# Fitting an antibody to a patchwork of nonpolar and charged surface

This site posed a mixed chemical problem. Nonpolar side chains and exposed backbone lay among arginines and glutamates, so a binder had to cover the greasy patches while accommodating the charges beside them. The target was a UspA domain-containing protein from an uncultured Thermomicrobiales bacterium, and the binder was an antibody Fv.

The target sequence: MFERIVVSLDGSERGERALAPAVELVTRLGIPLHLLRVADVTWLRLGMNDAALEYSALGGELAEEQREAETYLTGVAERLGAEGLAVTTEVRPGFAAREVLAALREGDLLAMASHGRSGPARWLLGSVAEEVTRRAECPVLLVRAAD

The starting antibody: VH: EVKLEESGGGLVQPGGSMKLSCAASGFIFSVFPMDWVRQSPEKGLEWVAEIQPKVSNYAIHYAESVKGRFTVSRDDSKSSVYLQMNSLRAEDTGIYYCSGVFWGYWGQGTLVTVSA VL: QVVLTQSPGIMSASPGEKVTITCSASSSVAAMYWFQQKPGTSPKLWIYSDDELASGVPARFRGSGSGTSYSLTISRMEAEDAATYYCQQYTRDRYTFGGGTKLEIK

The two are predicted to dock like this:
Amino acid sequence: MFERIVVSLDGSERGERALAPAVELVTRLGIPLHLLRVADVTWLRLGMNDAALEYSALGGELAEEQREAETYLTGVAERLGAEGLAVTTEVRPGFAAREVLAALREGDLLAMASHGRSGPARWLLGSVAEEVTRRAECPVLLVRAAD
Amino acid sequence: EVKLEESGGGLVQPGGSMKLSCAASGFIFSVFPMDWVRQSPEKGLEWVAEIQPKVSNYAIHYAESVKGRFTVSRDDSKSSVYLQMNSLRAEDTGIYYCSGVFWGYWGQGTLVTVSA
Amino acid sequence: QVVLTQSPGIMSASPGEKVTITCSASSSVAAMYWFQQKPGTSPKLWIYSDDELASGVPARFRGSGSGTSYSLTISRMEAEDAATYYCQQYTRDRYTFGGGTKLEIK
Repeated sequence: MFERIVVSLDGSERGERALAPAVELVTRLGIPLHLLRVADVTWLRLGMNDAALEYSALGGELAEEQREAETYLTGVAERLGAEGLAVTTEVRPGFAAREVLAALREGDLLAMASHGRSGPARWLLGSVAEEVTRRAECPVLLVRAAD
Repeated sequence: EVKLEESGGGLVQPGGSMKLSCAASGFIFSVFPMDWVRQSPEKGLEWVAEIQPKVSNYAIHYAESVKGRFTVSRDDSKSSVYLQMNSLRAEDTGIYYCSGVFWGYWGQGTLVTVSA
Repeated sequence: QVVLTQSPGIMSASPGEKVTITCSASSSVAAMYWFQQKPGTSPKLWIYSDDELASGVPARFRGSGSGTSYSLTISRMEAEDAATYYCQQYTRDRYTFGGGTKLEIK
């Protein structure tokens, strides 16, 4: 039996298409909804060097990405909470697919859109969805997000 | 300049307790996850624990070998991460490092020796 | 838990030789990281996300691989490259490290 449904969101309209089916399921099952967004760091150059100022600036960019993700998830959660749903939120800094996988636990069902910020020209899944569905150890609900 | 400095290591008896500290400076500590890794000749490098930032509800992950015995915590106002180690065993002996900024920076390590 | 097997455990190379170090995973991993460690020092991030060189790492280094098979390659060995190299994987159960490859200069 599922203990919660996790919805992975990236702030895009395509990514949000996973919400409606997830909301339907949690309503019918009487289980909580958990909203997850990764504060993505693919732009971050990592390394050991004397560029402490550069890391301070990149820390500032990560702080901004975290605030944006937090504001976004809070807004979604407030809308769903006004409908009487039990909703929690989580922002994880890191690389998208890896942090989605790290957030999952026993008893989860993961819901996500087949494409997020990727364009619709893809023949298969978006890169995050492809990796997550291949590696997740829990059931995954993929919601089509094609145009 | 980014700096991570571990402290609190030393000699301890089996079954004993010890608390390690890692003080950070030179970056925005509060937005990064922080990790503890230990190293010994027999096991090499072994990840121990991770604590996520506030936006992640301070989510914590432990290596199976230390669950129930070790507790990781952080204090963002002091830019510090801690590792409380209880019920220590000989196999916990090693150099303990803290690491941050997605593995880009490591402290110098602090030696923990668990011996009768 | 994913087990990482590095090969070889120890090797030597002359200046200018191509060096390849492998890391095999017991099951598919999300990403591979590589660290360099010299005696008496902490590990240093060398390669992240399979093939991205950390800042300050010489361009002669290259990471490659996917799934269960990854490698670190040095196109032309230099004396300063003598060190122990560790692979590290990331999965749902967080991190594990390989046993290391000690690379010596001839």

No experiment stood behind the structures or binding outcomes; all were predictions. Numbering ran sequentially along each chain, not by an antibody scheme. I will label antibody residues heavy or light; all others belong to the target.

## Heavy V55L + light S55A

When we introduced heavy V55L + light S55A, we saw steady predicted binding. Heavy Leu55 traded side-chain packing on Val91 for Glu70, and both mutated positions kept their backbone hydrogen bonds, which need no particular side chain. The starting design remained the current lead.

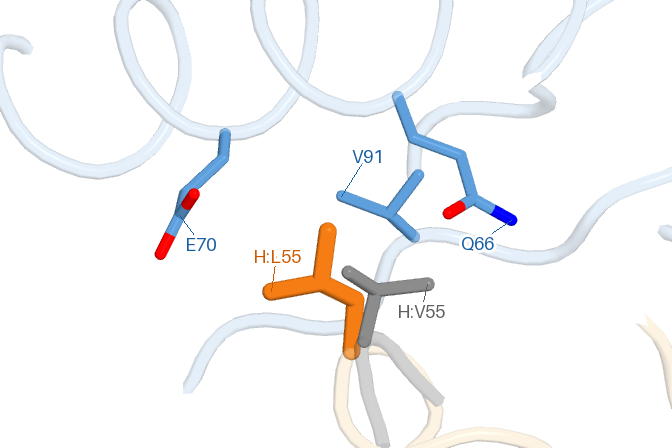
Heavy V55L with Gln66, Glu70 and Val91; the old side chain is gray, the new orange and target residues blue. Here and below, any dashes link polar atoms that lie close in one sampled model; the description keeps to bonds found in a majority of the models.

## Heavy G104T + light A30D

Predicted binding, given heavy G104T + light A30D, stayed level. Light Asp30 turned packing against Arg135 into a salt bridge, but sat near Glu131, so attraction and repulsion perhaps cancelled. Heavy position 104 went from grazing the target to making no steady contact.

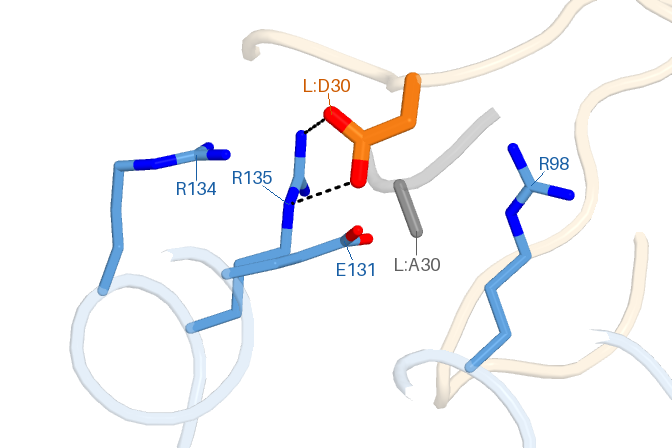
Light A30D with Arg98, Glu131, Arg134 and Arg135.

## Heavy S56F + light S28W + light A30D

The antibody was changed by heavy S56F + light S28W + light A30D, and severe predicted impairment followed. The complex could not be modelled reliably. Heavy Ser56 had hydrogen-bonded to the Val91 backbone, and light Ser28 had brushed Arg135. Since A30D had been tolerated earlier, the bulky aromatics were the likelier cause.

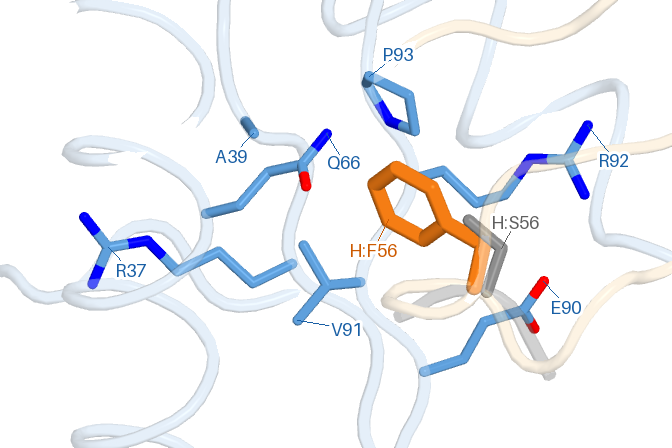
Heavy S56F, laid onto the earlier pose, near Glu90, Val91 and Arg92.

## Heavy V31F + heavy N57Y + light S49R

Under heavy V31F + heavy N57Y + light S49R, the modelled interaction was disfavoured. Heavy Phe31 merely reproduced valine's contacts, while heavy Tyr57 lost asparagine's hydrogen bond to the Thr89 backbone. Light Arg49 reached Phe95 and Arg98, but its positive charge beside Arg98 may have offset that packing.

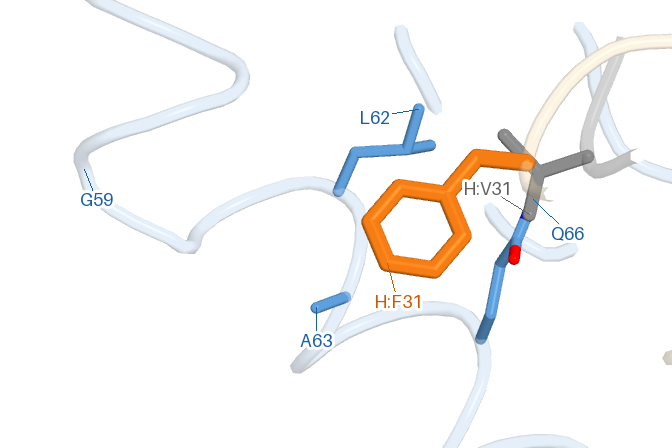
Heavy V31F with Gly59, Leu62, Ala63 and Gln66.

## Heavy Q52R + heavy V55T + light Y90D

The heavy Q52R + heavy V55T + light Y90D variant was predicted to bind less tightly than the current lead. Heavy Thr55 added a hydrogen bond to Gln66, and salt bridges joined heavy Arg52 to Glu99 and light Asp90 to Arg98. However, heavy Arg52 also approached Arg92 and Arg98, and light Tyr90's packing on Ala102 disappeared. Those costs plausibly outweighed the new pairs.

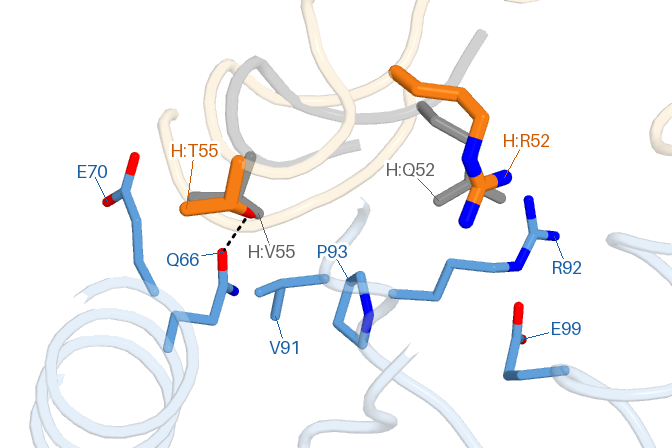
Heavy V55T + heavy Q52R with Gln66, Val91, Arg92 and Glu99.

## Heavy V31T + heavy Y105T + light S49I

Introducing heavy V31T + heavy Y105T + light S49I gave tighter predicted binding. Heavy Thr31 preserved valine's contacts, and heavy Thr105 gave up tyrosine's packing on Met48. Light Ile49 packed on Phe95 and Arg98, where serine had only grazed Phe95, and neighbouring light Asp50 gained a salt bridge to Arg98. Uncharged bulk seemed to suit this spot, although no mutation was isolated. All three were carried forward in the new current lead.

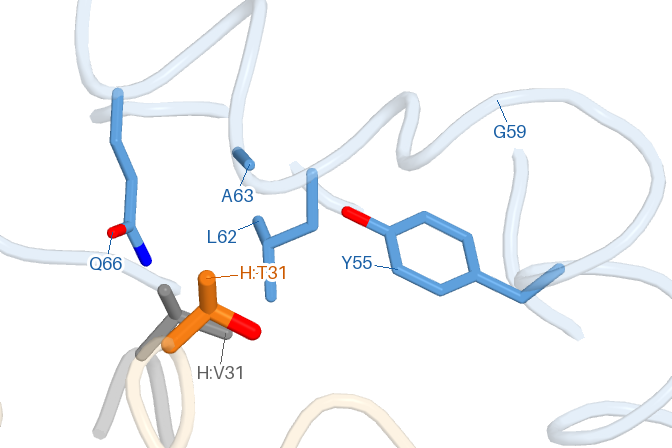
Heavy V31T with Leu62, Ala63 and Gln66.

## Heavy V101A + light I49Y

With heavy V101A + light I49Y, computed binding dropped sharply. Light Tyr49 hydrogen-bonded to Glu131 instead of packing on Phe95 and Arg98, and light Asp50 lost its bridge to Arg98, suggesting that the ring fitted poorly. Heavy Ala101 touched Tyr55, whereas valine had skimmed Leu44 and Leu46.

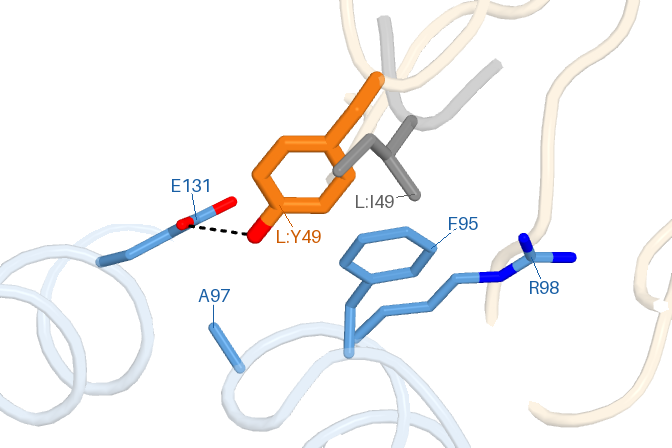
Light I49Y with Phe95, Arg98 and Glu131.

## Light Y48L + light D93S

Next came light Y48L + light D93S, and the predicted impairment was large. Light Tyr48 had packed on Leu46 and Phe95 while hydrogen-bonding to the Leu46 backbone. Leucine, with neither ring nor hydroxyl, packed only on Met48. Light Ser93 also surrendered aspartate's salt bridge to target Arg92.

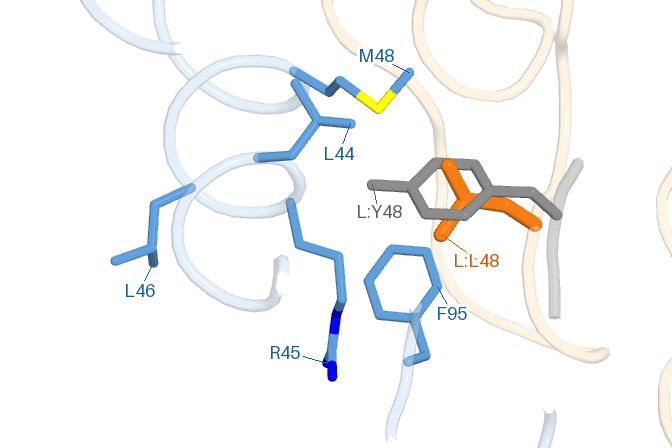
Light Y48L with Leu46, Met48 and Phe95.

## Heavy F32W + heavy V55R + light V29W

Under heavy F32W + heavy V55R + light V29W, the predicted interaction was strongly disfavoured. Heavy Trp32 added packing on Gly59, heavy Arg55 paired with Glu70, and light Trp29 replaced a backbone hydrogen bond to Arg135 with packing. Yet the pose shifted, and heavy Thr31 lost its packing on Leu62 and Gln66. Three larger side chains may have been too much to accommodate.

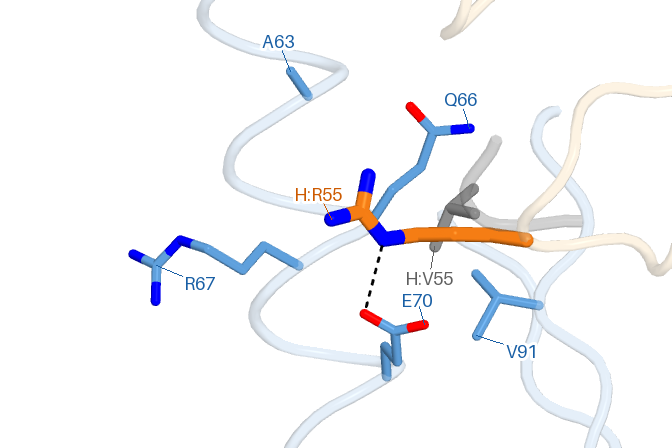
Heavy V55R with Gln66, Arg67, Glu70 and Val91.

## Heavy T31N + light Y48L

The heavy T31N + light Y48L variant was expected to bind far less tightly than the current lead. No trustworthy pose emerged, so the new contacts were unknown. Heavy Thr31 had rested on Leu62, Ala63 and Gln66. The second large decline involving Y48L cast suspicion on losing that tyrosine, without proving it.

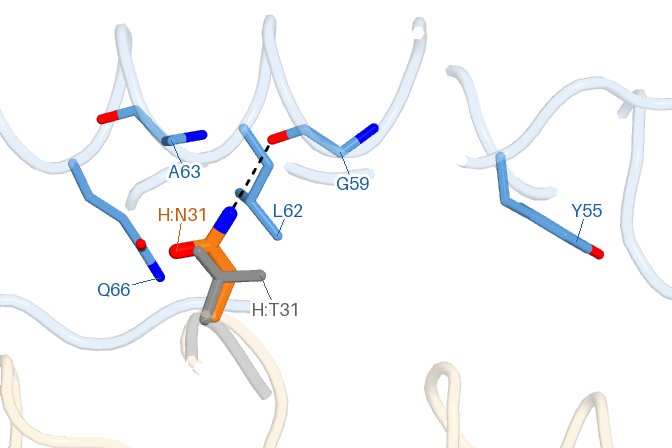
Heavy T31N with Leu62, Ala63 and Gln66.

## Heavy T31W + light D50Y + light A54Q

When we introduced heavy T31W + light D50Y + light A54Q, predicted binding loosened greatly. Heavy Trp31 kept threonine's contacts and added Gly59, while light Gln54 made no steady contact. Light Tyr50 packed on Arg135 but forfeited aspartate's salt bridges to Arg98 and Arg135. Backbone hydrogen bonds from light Val29 and light Ala30 to Arg135 also vanished, pointing to trouble around these arginines.

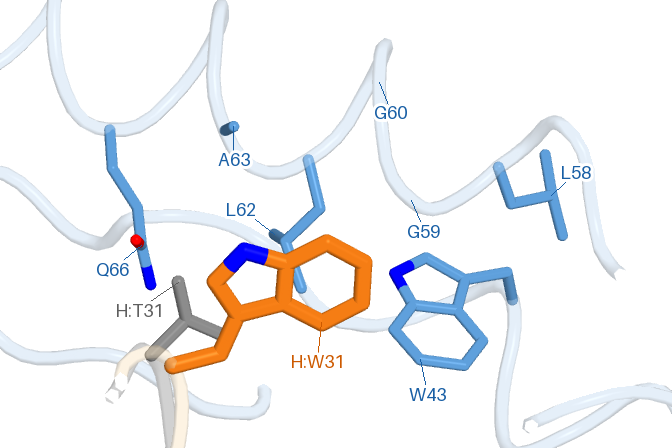
Heavy T31W with Gly59, Leu62, Ala63 and Gln66.

## Heavy I28T + light S27G + light D93N

Given heavy I28T + light S27G + light D93N, modelled binding held level. Light Asn93 replaced the salt bridge to target Arg92 with a hydrogen bond and added a backbone bond to Ala102, so its charge appeared dispensable. Heavy position 28 switched from Tyr55 to Gly59, and light position 27 stayed out of steady contact.

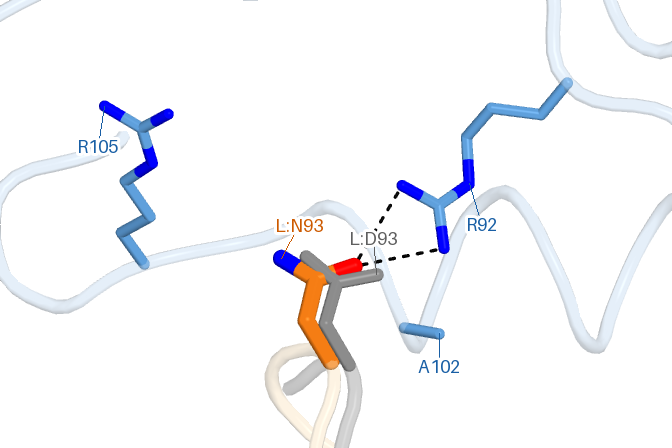
Light D93N with target Arg92, Ala102 and Arg105.

## Light A30P + light I49L + light S55R

We then made light A30P + light I49L + light S55R, and predicted impairment followed. Light Pro30 packed on Leu101 rather than Ala102, and light Leu49 kept isoleucine's partners. Light Arg55 paired with target Asp50 but approached Arg45. Elsewhere, light Asp50 and light Tyr90 lost their bonds to Arg98 and Glu99, respectively, which may have cost more than the new pair offered.

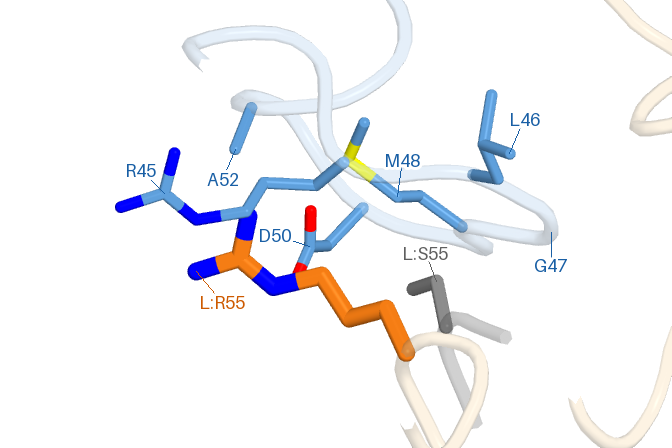
Light S55R with Arg45, Leu46 and target Asp50.

## Light A30L + light L53I

Under light A30L + light L53I, the computed interaction was favoured. Light Leu30 retained alanine's contacts with Ala102 and Arg135, adding packing on Leu101 and a backbone hydrogen bond to Arg98. Light position 53 still only brushed Arg45, so fuller nonpolar coverage by light Leu30 was the likelier explanation. Although light Asp93 lost its salt bridge, both mutations joined the current lead.

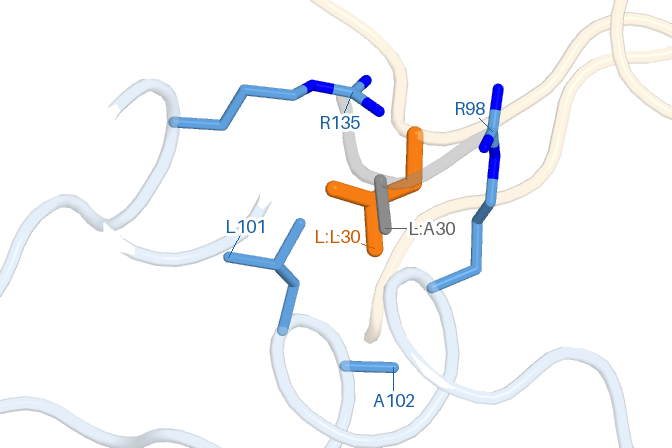
Light A30L with Arg98, Leu101, Ala102 and Arg135.

## Heavy I28E + heavy P53S + light I49S

The heavy I28E + heavy P53S + light I49S variant was predicted to bind more weakly than the current lead. Heavy Glu28 gained packing on Gly59, but both serines withdrew nonpolar surface. Heavy Ser53 only grazed Pro93, and light Ser49 only grazed Phe95 and Arg98, where their predecessors had packed.

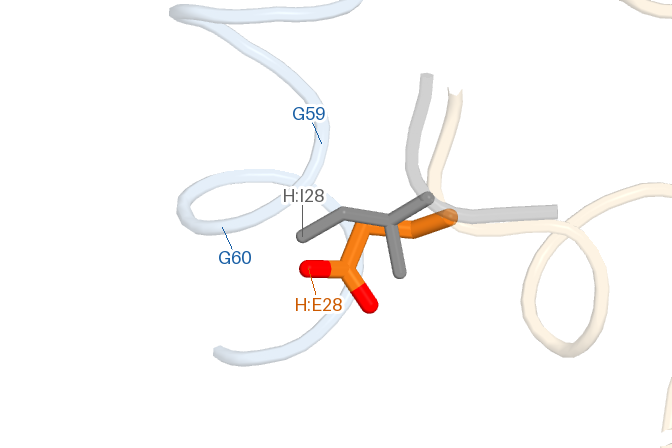
Heavy I28E with Gly59 and Gly60.

## Heavy V55S + light Y90V + light R92Y

Introducing heavy V55S + light Y90V + light R92Y produced much looser predicted binding, and the pose moved. Heavy Ser55 gained hydrogen bonds to Gln66 and Val91. However, light Val90 packed on Arg98, giving up tyrosine's contacts with Glu99 and Ala102, and light Tyr92 traded arginine's bond to the Leu104 backbone for packing on Leu101. These light-chain losses probably dominated.

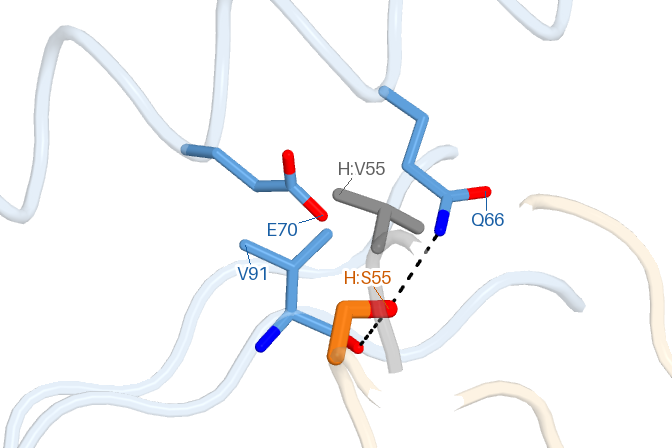
Heavy V55S with Gln66, Glu70 and Val91.

## What this target wanted

The best design, predicted to bind more tightly than the start, combined heavy V31T + heavy Y105T + light A30L + light S49I + light L53I.

Its sequence: VH: EVKLEESGGGLVQPGGSMKLSCAASGFIFSTFPMDWVRQSPEKGLEWVAEIQPKVSNYAIHYAESVKGRFTVSRDDSKSSVYLQMNSLRAEDTGIYYCSGVFWGTWGQGTLVTVSA VL: QVVLTQSPGIMSASPGEKVTITCSASSSVLAMYWFQQKPGTSPKLWIYIDDEIASGVPARFRGSGSGTSYSLTISRMEAEDAATYYCQQYTRDRYTFGGGTKLEIK

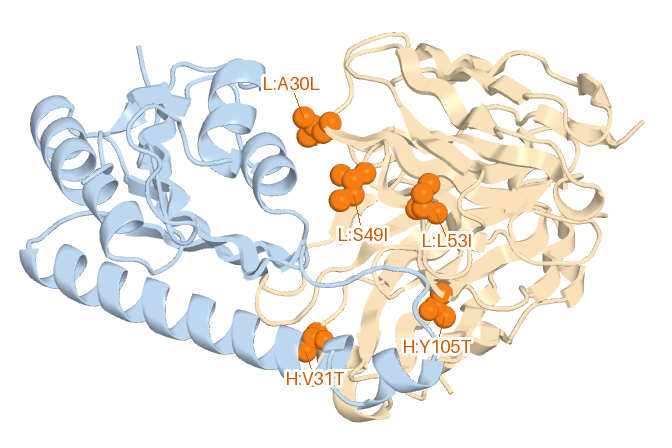
The final complex, with the target pale blue, the antibody pale orange and the changed side chains as orange spheres.

On the light chain, the predictions favoured medium-sized aliphatic side chains: isoleucine at 49 against Phe95 and Arg98, and leucine at 30 against Leu101 and Ala102. They also favoured keeping light Asp50 opposite Arg98, and light Tyr48 and light Tyr90, which each combined packing with hydrogen bonding.

On the heavy chain, the preferred model kept compact residues at 31 and 55 against the Gln66 helix, Pro53 on target Pro93, and Ser56 at the Val91 backbone. Heavy Phe102, never mutated, covered Val41, Leu46 and Pro93.

The predictions argued against adding large aromatics, shrinking well-packed side chains to serine, and placing charges near like charges. Because mutations always came in groups, these remained inferences, but a new salt bridge was no guarantee of tighter predicted binding.